# Tuning a nanobody against PilG

The surface this nanobody covered on the twitching motility protein PilG consisted of a β-strand, the helices on either side of it and short stretches of loop. It mixed nonpolar patches with charged side chains and exposed backbone.

Target sequence: MRLQRICLVDDARAMQTLANRVLVQQLGKELVVASNGFEALDVINTTEPDACFIDVDMPELNGLQLVSIIRANPKFEKMPIAMLSSAASIFDHQKGLIAGADRYLTKPFSKDSIEAALKEMEAMYE

Starting nanobody: EVQLLESGGGLVQAGDSLRLSCAASGRTSSILTMGWFRQAPGKEREFVAAIRLIGGSTYYADSVKGRFTISRDNAKNTVYLQMNSLKPEDTAIYYCAATNIYSTSGGDGEEDYYYWGQGTQVTVSS

Predicted starting complex, target first:
Amino acid sequence: MRLQRICLVDDARAMQTLANRVLVQQLGKELVVASNGFEALDVINTTEPDACFIDVDMPELNGLQLVSIIRANPKFEKMPIAMLSSAASIFDHQKGLIAGADRYLTKPFSKDSIEAALKEMEAMYE
Amino acid sequence: EVQLLESGGGLVQAGDSLRLSCAASGRTSSILTMGWFRQAPGKEREFVAAIRLIGGSTYYADSVKGRFTISRDNAKNTVYLQMNSLKPEDTAIYYCAATNIYSTSGGDGEEDYYYWGQGTQVTVSS
């Protein structure tokens, strides 16, 4: 079990609340949250999370641009990144893989889907 | 779990100064913003001030700007509210709050704060 500090990048209040309930209250993880890509860069560089969940659709600096910037830093070359997307956004999945994301989760999220994603991301360190 | 403990409240006269402290303990590594809210009798709880723990940016409600200063002890997980030129309108229960949400736009929404102290009474007599 290697993933303790998780970063969520999502401007939706419902997602921020769900992530705190599931990741912190139910799974006992440390969670840091940013609401846009510029804030995320500050948080990721300062807190060095073990994994990130990044929303695709954000204003100003979107999730795909953010992933590209994160991957340009060698410190985060292998950090697991999961993109968060709507089920209707199949093209964003392909763009995310090109930008350097490792996997995708579709909204809405549940405890089970977040847990499954964490387990798969932990396997990436094997 | 994060625990917040406020101290420093009391009874003072208009024009006096008072300093509130908030000590955070427990799993504090995810806390990115700490702030103060207050609730006067018969009123809704309102934002007073916040400090972002990464970078030290501060944010104030218009009603306290120029009179109150929020600060952090570099060696401790403690945040202070220095309240100068106190007015009877400042009479309230003051709550310390903390969140794992990083925000460049102030952190003035109480729904963004997941951890709350029990409050300390400040009474300003005329």

Residues are numbered sequentially along each chain, not by an antibody scheme. The target's strand ran from E30 to A34, with R13, N20 and V24 on one helix and E39, D42, V43 and T46 on the other. The binder's CDR3 lay along the strand and reached both helices, while CDR1 met the strand's start and CDR2 rested on the target's T46.

All structures and binding effects described here were computed, and none was measured. Each design was built on and compared with the template, meaning the best design up to that point.

## 1. S103->G/T104->G

Carrying S103->G/T104->G in CDR3, the binder was predicted to attach more firmly. Position 103 only grazed the target's E39, before and after. Position 104 gave up its side-chain hydrogen bond to E39 but kept the one from its backbone, and the binder's R52 gained a salt bridge to that glutamate. The flexible glycines may have made room for this pairing, though neither could be credited alone. This design became the template.

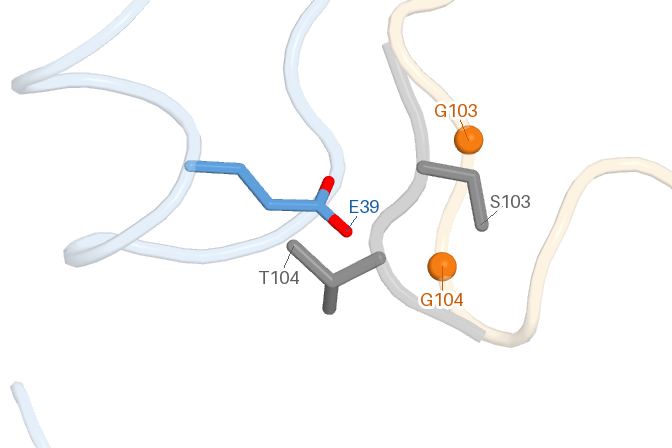
S103->G/T104->G beside the target's E39, with the old binder laid onto the new pose, old side chains in gray, new ones in orange and target residues in blue. Only one of the repeated predictions is pictured each time, with dashes for its possible hydrogen bonds; some don't hold up in repeat predictions, and the text doesn't count them.

## 2. R27->K/L32->G

Introduced into CDR1, R27->K/L32->G was a large setback for predicted binding. The binder's R27 had hydrogen-bonded to the backbone of the target's G28, and its L32 had packed against the target's V32 and V43. The variant could not be placed on the target reliably. Stripping away leucine's nonpolar side chain was a plausible cause, but the swaps were not tested separately.

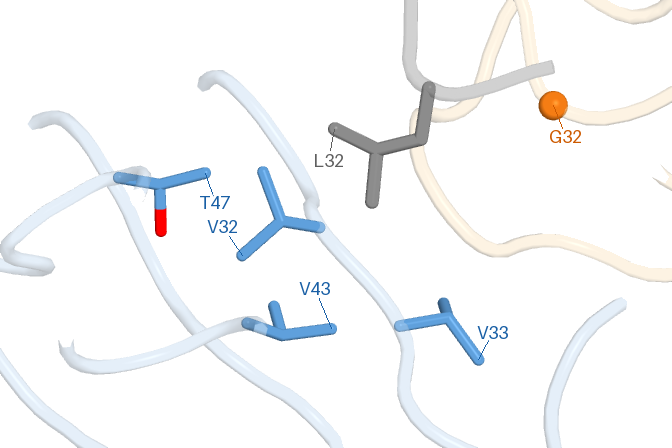
L32->G near the target's V32, V33, V43 and T47.

## 3. D112->W

With D112->W in CDR3, computed affinity roughly held. Aspartate had formed a salt bridge with the target's R13, and tryptophan packed against the same arginine. Aromatic rings often sit well against arginine, so one interaction may have compensated for the other. The template was kept.

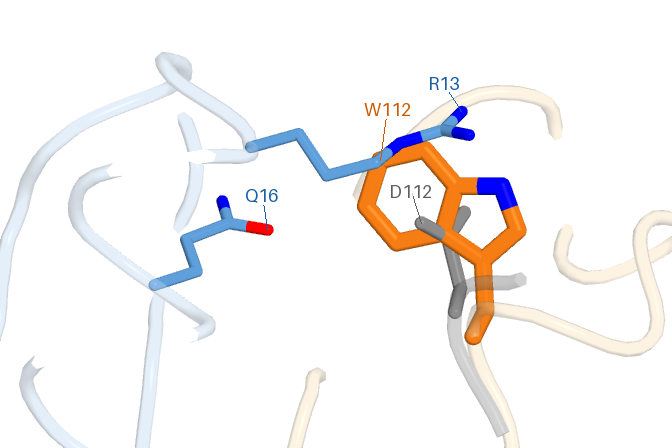
D112->W with the target's R13 and Q16.

## 4. Y114->H

The Y114->H variant was expected to bind about as well as the template. This CDR3 tyrosine had packed on the target's N20, whereas histidine hydrogen-bonded to N20 and leaned on V24 and Q25. The pose also shifted: CDR1 lost its bonds to the target's G28 and E30 and its packing on V32, while new packing appeared on the target's E30 and T47. Gains and losses apparently balanced, and the swap was not adopted.

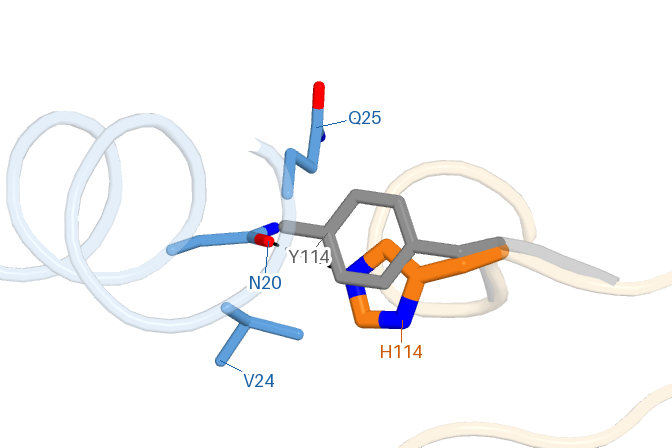
Y114->H near the target's N20, V24 and Q25, with the old binder laid onto the new pose.

## 5. N100->D

For the N100->D variant, modelled binding deteriorated sharply. This CDR3 asparagine had hydrogen-bonded to the target's N20 and L31 backbone, packed on L31 and paired backbone to backbone with V33. Aspartate yielded no trustworthy pose. Although similar in shape, it lacks the amide's hydrogen-bond donor and would probably have buried a charge against the strand.

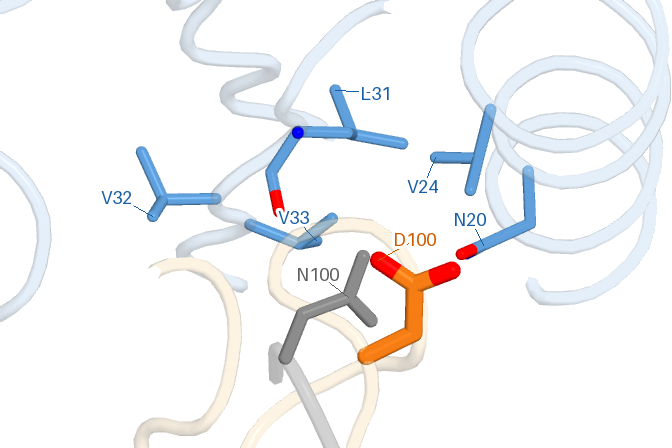
N100->D laid onto the earlier design's pose, with the target's N20, V24, L31, V32 and V33.

## 6. G109->Q

Carrying G109->Q in CDR3, the binder was predicted to hold the target more firmly. Glycine had made no steady contact, and glutamine merely brushed the target's R13, while the binder's E111 lost its salt bridge to that arginine. The contacts did not explain the gain. This design became the template.

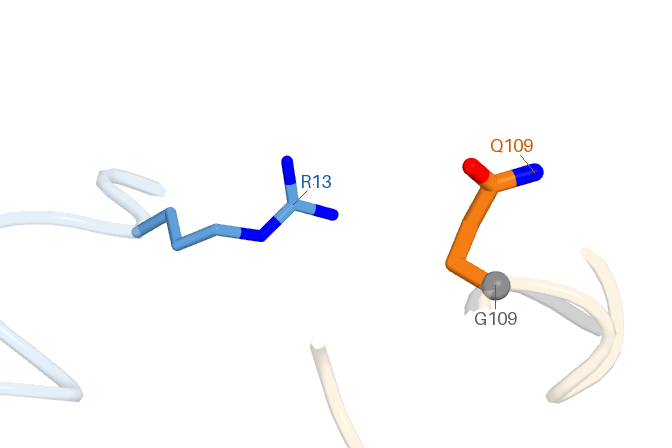
G109->Q near the target's R13.

## 7. Y102->E

Introduced into CDR3, Y102->E was a setback for predicted binding. Tyrosine had paired its backbone with the target's V33 and packed on E39, D42 and V43. Glutamate kept the pairing and extended it to the target's S35, but left D42 and brought a negative charge close to E39. The binder's G104 also lost its hydrogen bond to E39. Repulsion and that loss likely outweighed the additions, which included new contacts to the target's R5 and Q16.

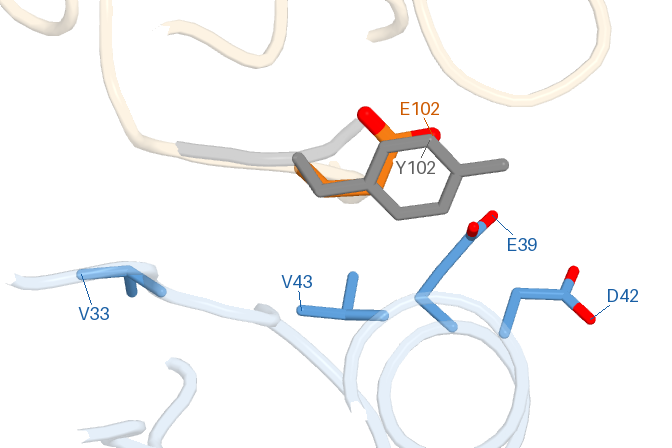
Y102->E with the target's V33, E39, D42 and V43.

## 8. S30->N

As a result of S30->N in CDR1, computed affinity decreased. Serine and asparagine both only skimmed the target's E30, L31 and V32, so the contacts offered no reason for the drop. The binder kept its serine.

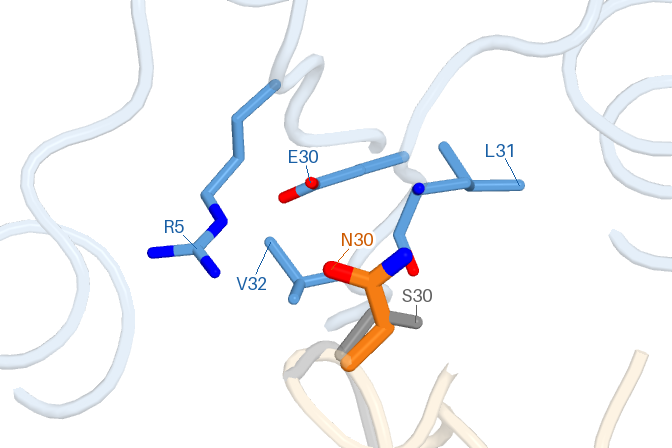
S30->N near the target's R5, E30, L31 and V32.

## 9. Y102->R/G103->K

The Y102->R/G103->K variant was expected to bind less tightly than the template. Replacing tyrosine's ring, arginine formed salt bridges with the target's E39 and D42 and added backbone bonding to S35. Where glycine had barely reached E39, lysine packed on the target's S35 but sat close to the like charge of R13. The binder's G104 again lost its bond to E39. This design alone could not show which swap was responsible.

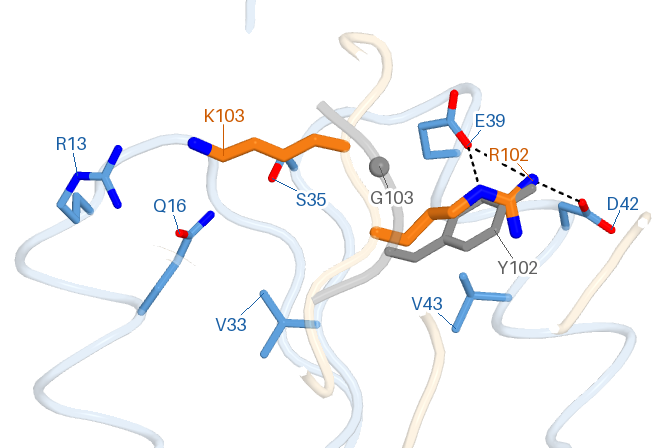
Y102->R/G103->K with the target's R13, Q16, V33, S35, E39, D42 and V43.

## 10. Y102->R

For the Y102->R variant, modelled binding deteriorated. Arginine again bridged to the target's E39 and D42, which tyrosine had packed against, and the bond from the binder's G104 to E39 again disappeared. The lysine was therefore not needed for a decline. Since both charges had fared worse here, the cost may have come from partly burying a charged group or from disturbing G104's hold.

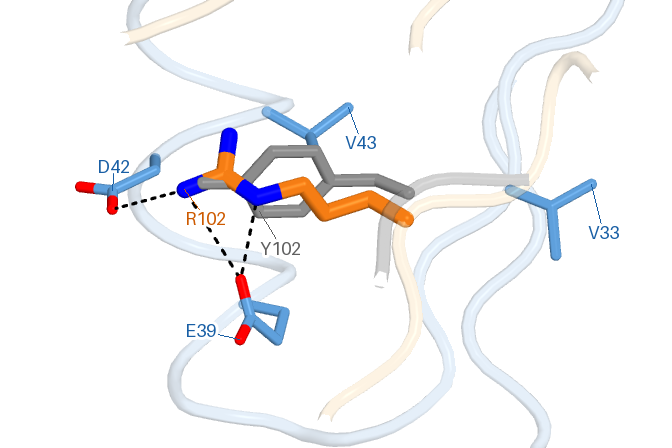
Y102->R with the target's V33, E39, D42 and V43.

## 11. I54->T

Carrying I54->T in CDR2, the binder was predicted to attach less firmly. Threonine packed on the target's T46 as isoleucine had, but the salt bridge from the binder's R52 to the target's E39 was lost. The smaller, more polar side chain may have seated CDR2 less well against the helix.

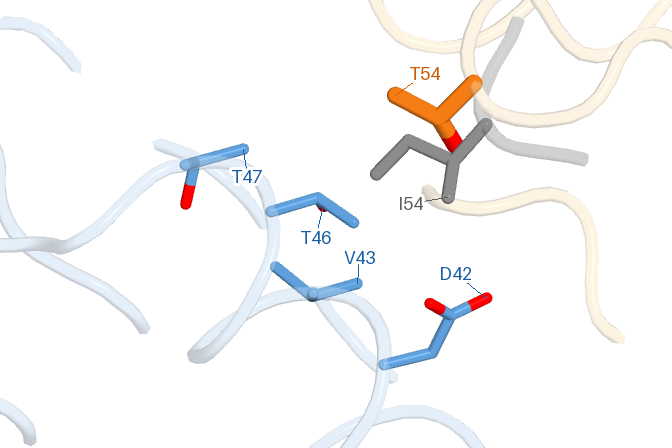
I54->T near the target's D42, V43, T46 and T47.

## 12. Y102->L

Introduced into CDR3, Y102->L was an improvement for predicted binding. Leucine gave up tyrosine's contact with the target's D42, kept the packing on E39 and V43, and paired its backbone with both V33 and S35. Glutamate and arginine had also reached S35, so that bond alone could not explain the gain. More likely, a compact, uncharged side chain suited V43 while leaving the binder's G104 bonded to E39. This design became the template.

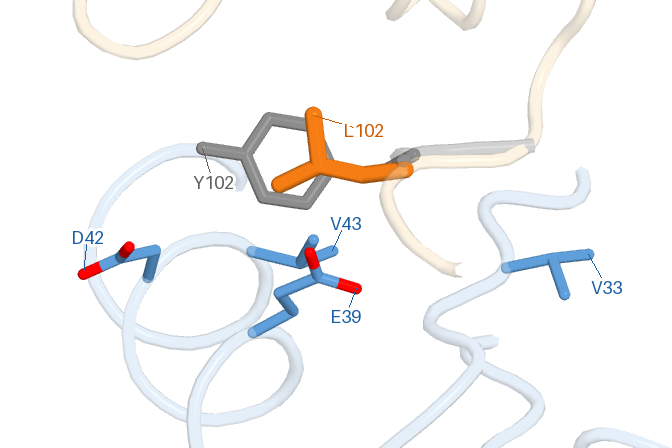
Y102->L with the target's V33, E39, D42 and V43.

## 13. N100->V/E111->D

As a result of N100->V/E111->D in CDR3, computed affinity fell steeply. Valine kept asparagine's backbone pairing with the target's V33 and packed on L31 and V32, but its side chain could not hydrogen-bond to the L31 backbone. Aspartate packed on the target's R13 just as glutamate had. The lost hydrogen bond was the likelier cause, though the swaps were not separated.

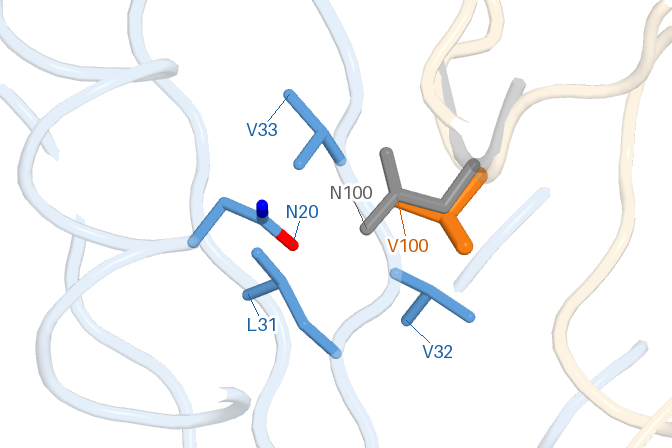
N100->V with the target's N20, L31, V32 and V33.

## 14. I54->Y

The I54->Y variant was expected to bind far less tightly than the template. In this template, the CDR2 isoleucine packed on both V43 and T46 of the target. Tyrosine kept only T46, and the binder's G104 lost its bond to the target's E39. The ring was perhaps too bulky to settle against the helix.

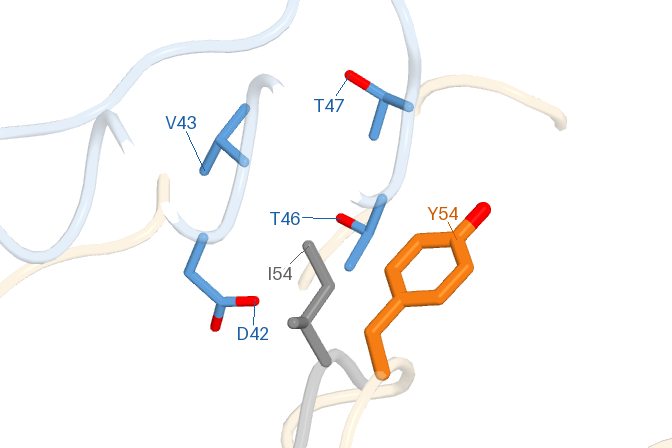
I54->Y near the target's D42, V43, T46 and T47.

## 15. I54->R

For the I54->R variant, modelled binding worsened greatly. Arginine packed on the target's T46 and hydrogen-bonded to its backbone, but isoleucine's contact with V43 vanished, as did the bond from the binder's G104 to the target's E39. Smaller, aromatic and charged replacements had all fared worse, suggesting a need for a medium-sized nonpolar side chain.

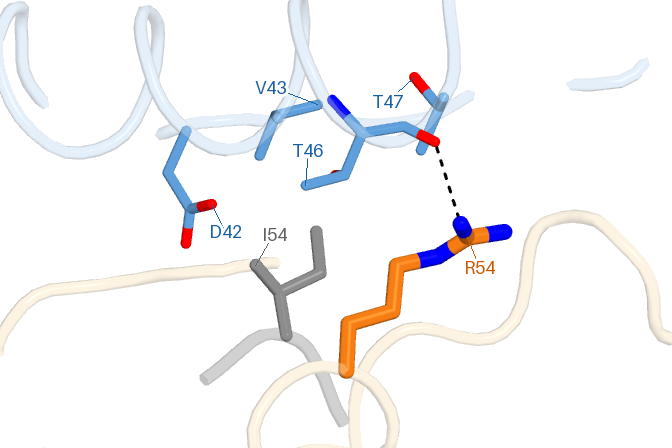
I54->R near the target's D42, V43, T46 and T47.

## 16. N100->Y

Carrying N100->Y in CDR3, the binder was predicted to attach much less firmly. Tyrosine hydrogen-bonded to the target's N20 and packed across N20, V24 and L31 through V33, while CDR1 gained polar contacts with the target's R5 and E30. Yet asparagine's bond to the L31 backbone was gone. More contact apparently could not replace a small, well-placed amide.

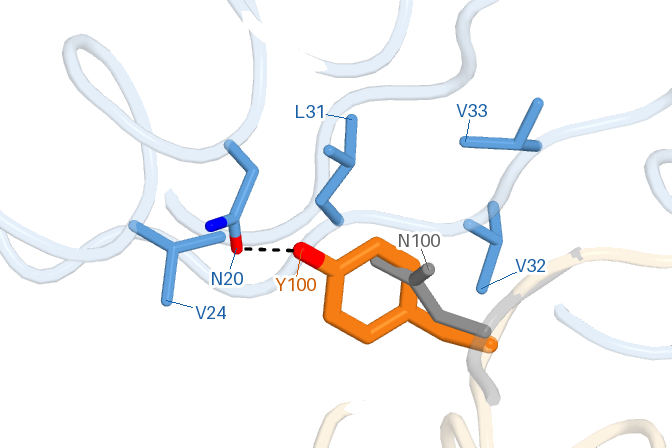
N100->Y with the target's N20, V24, L31, V32 and V33.

## The final nanobody and what PilG asked of it

The best design overall was design 12, which carried Y102->L/S103->G/T104->G/G109->Q. Its predicted binding was far better than that of the starting nanobody, and its interface was modelled with moderate confidence.

Final sequence: EVQLLESGGGLVQAGDSLRLSCAASGRTSSILTMGWFRQAPGKEREFVAAIRLIGGSTYYADSVKGRFTISRDNAKNTVYLQMNSLKPEDTAIYYCAATNILGGSGGDQEEDYYYWGQGTQVTVSS

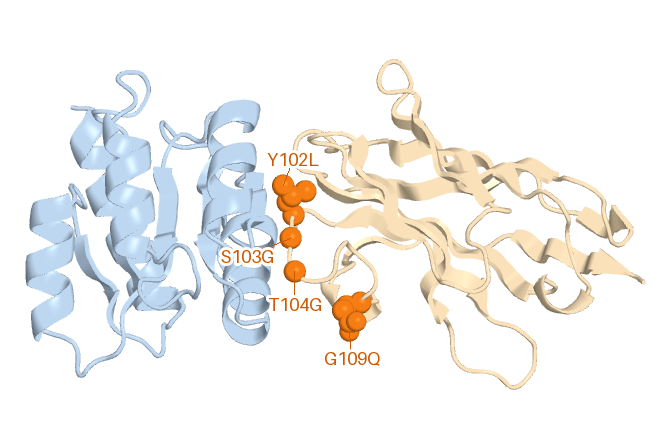
The whole final complex, with the target in pale blue, the binder in pale orange and the side chains that differ from the start as orange spheres.

The predictions favored a CDR3 paired backbone to backbone with the target's V33 and S35. Along that stretch they called for asparagine at binder position 100, bonded to the target's L31 backbone, and a compact nonpolar residue at 102, against the target's V43. They also favored the binder's I54 on V43 and T46 and, less certainly, its L32 on the target's V32 and V43. Glycines at binder positions 103 and 104 did well together, with the target's E39 held by the G104 backbone and by R52. Glutamine was preferred to glycine at binder position 109 for no evident reason, while 112 tolerated tryptophan and 114 histidine.

The predictions argued against either charge at binder position 102, asparagine at 30, and the replacements tried for N100 and I54. Added salt bridges or broader packing did not pay off when an existing hydrogen bond to the target's L31 or E39 was lost along the way.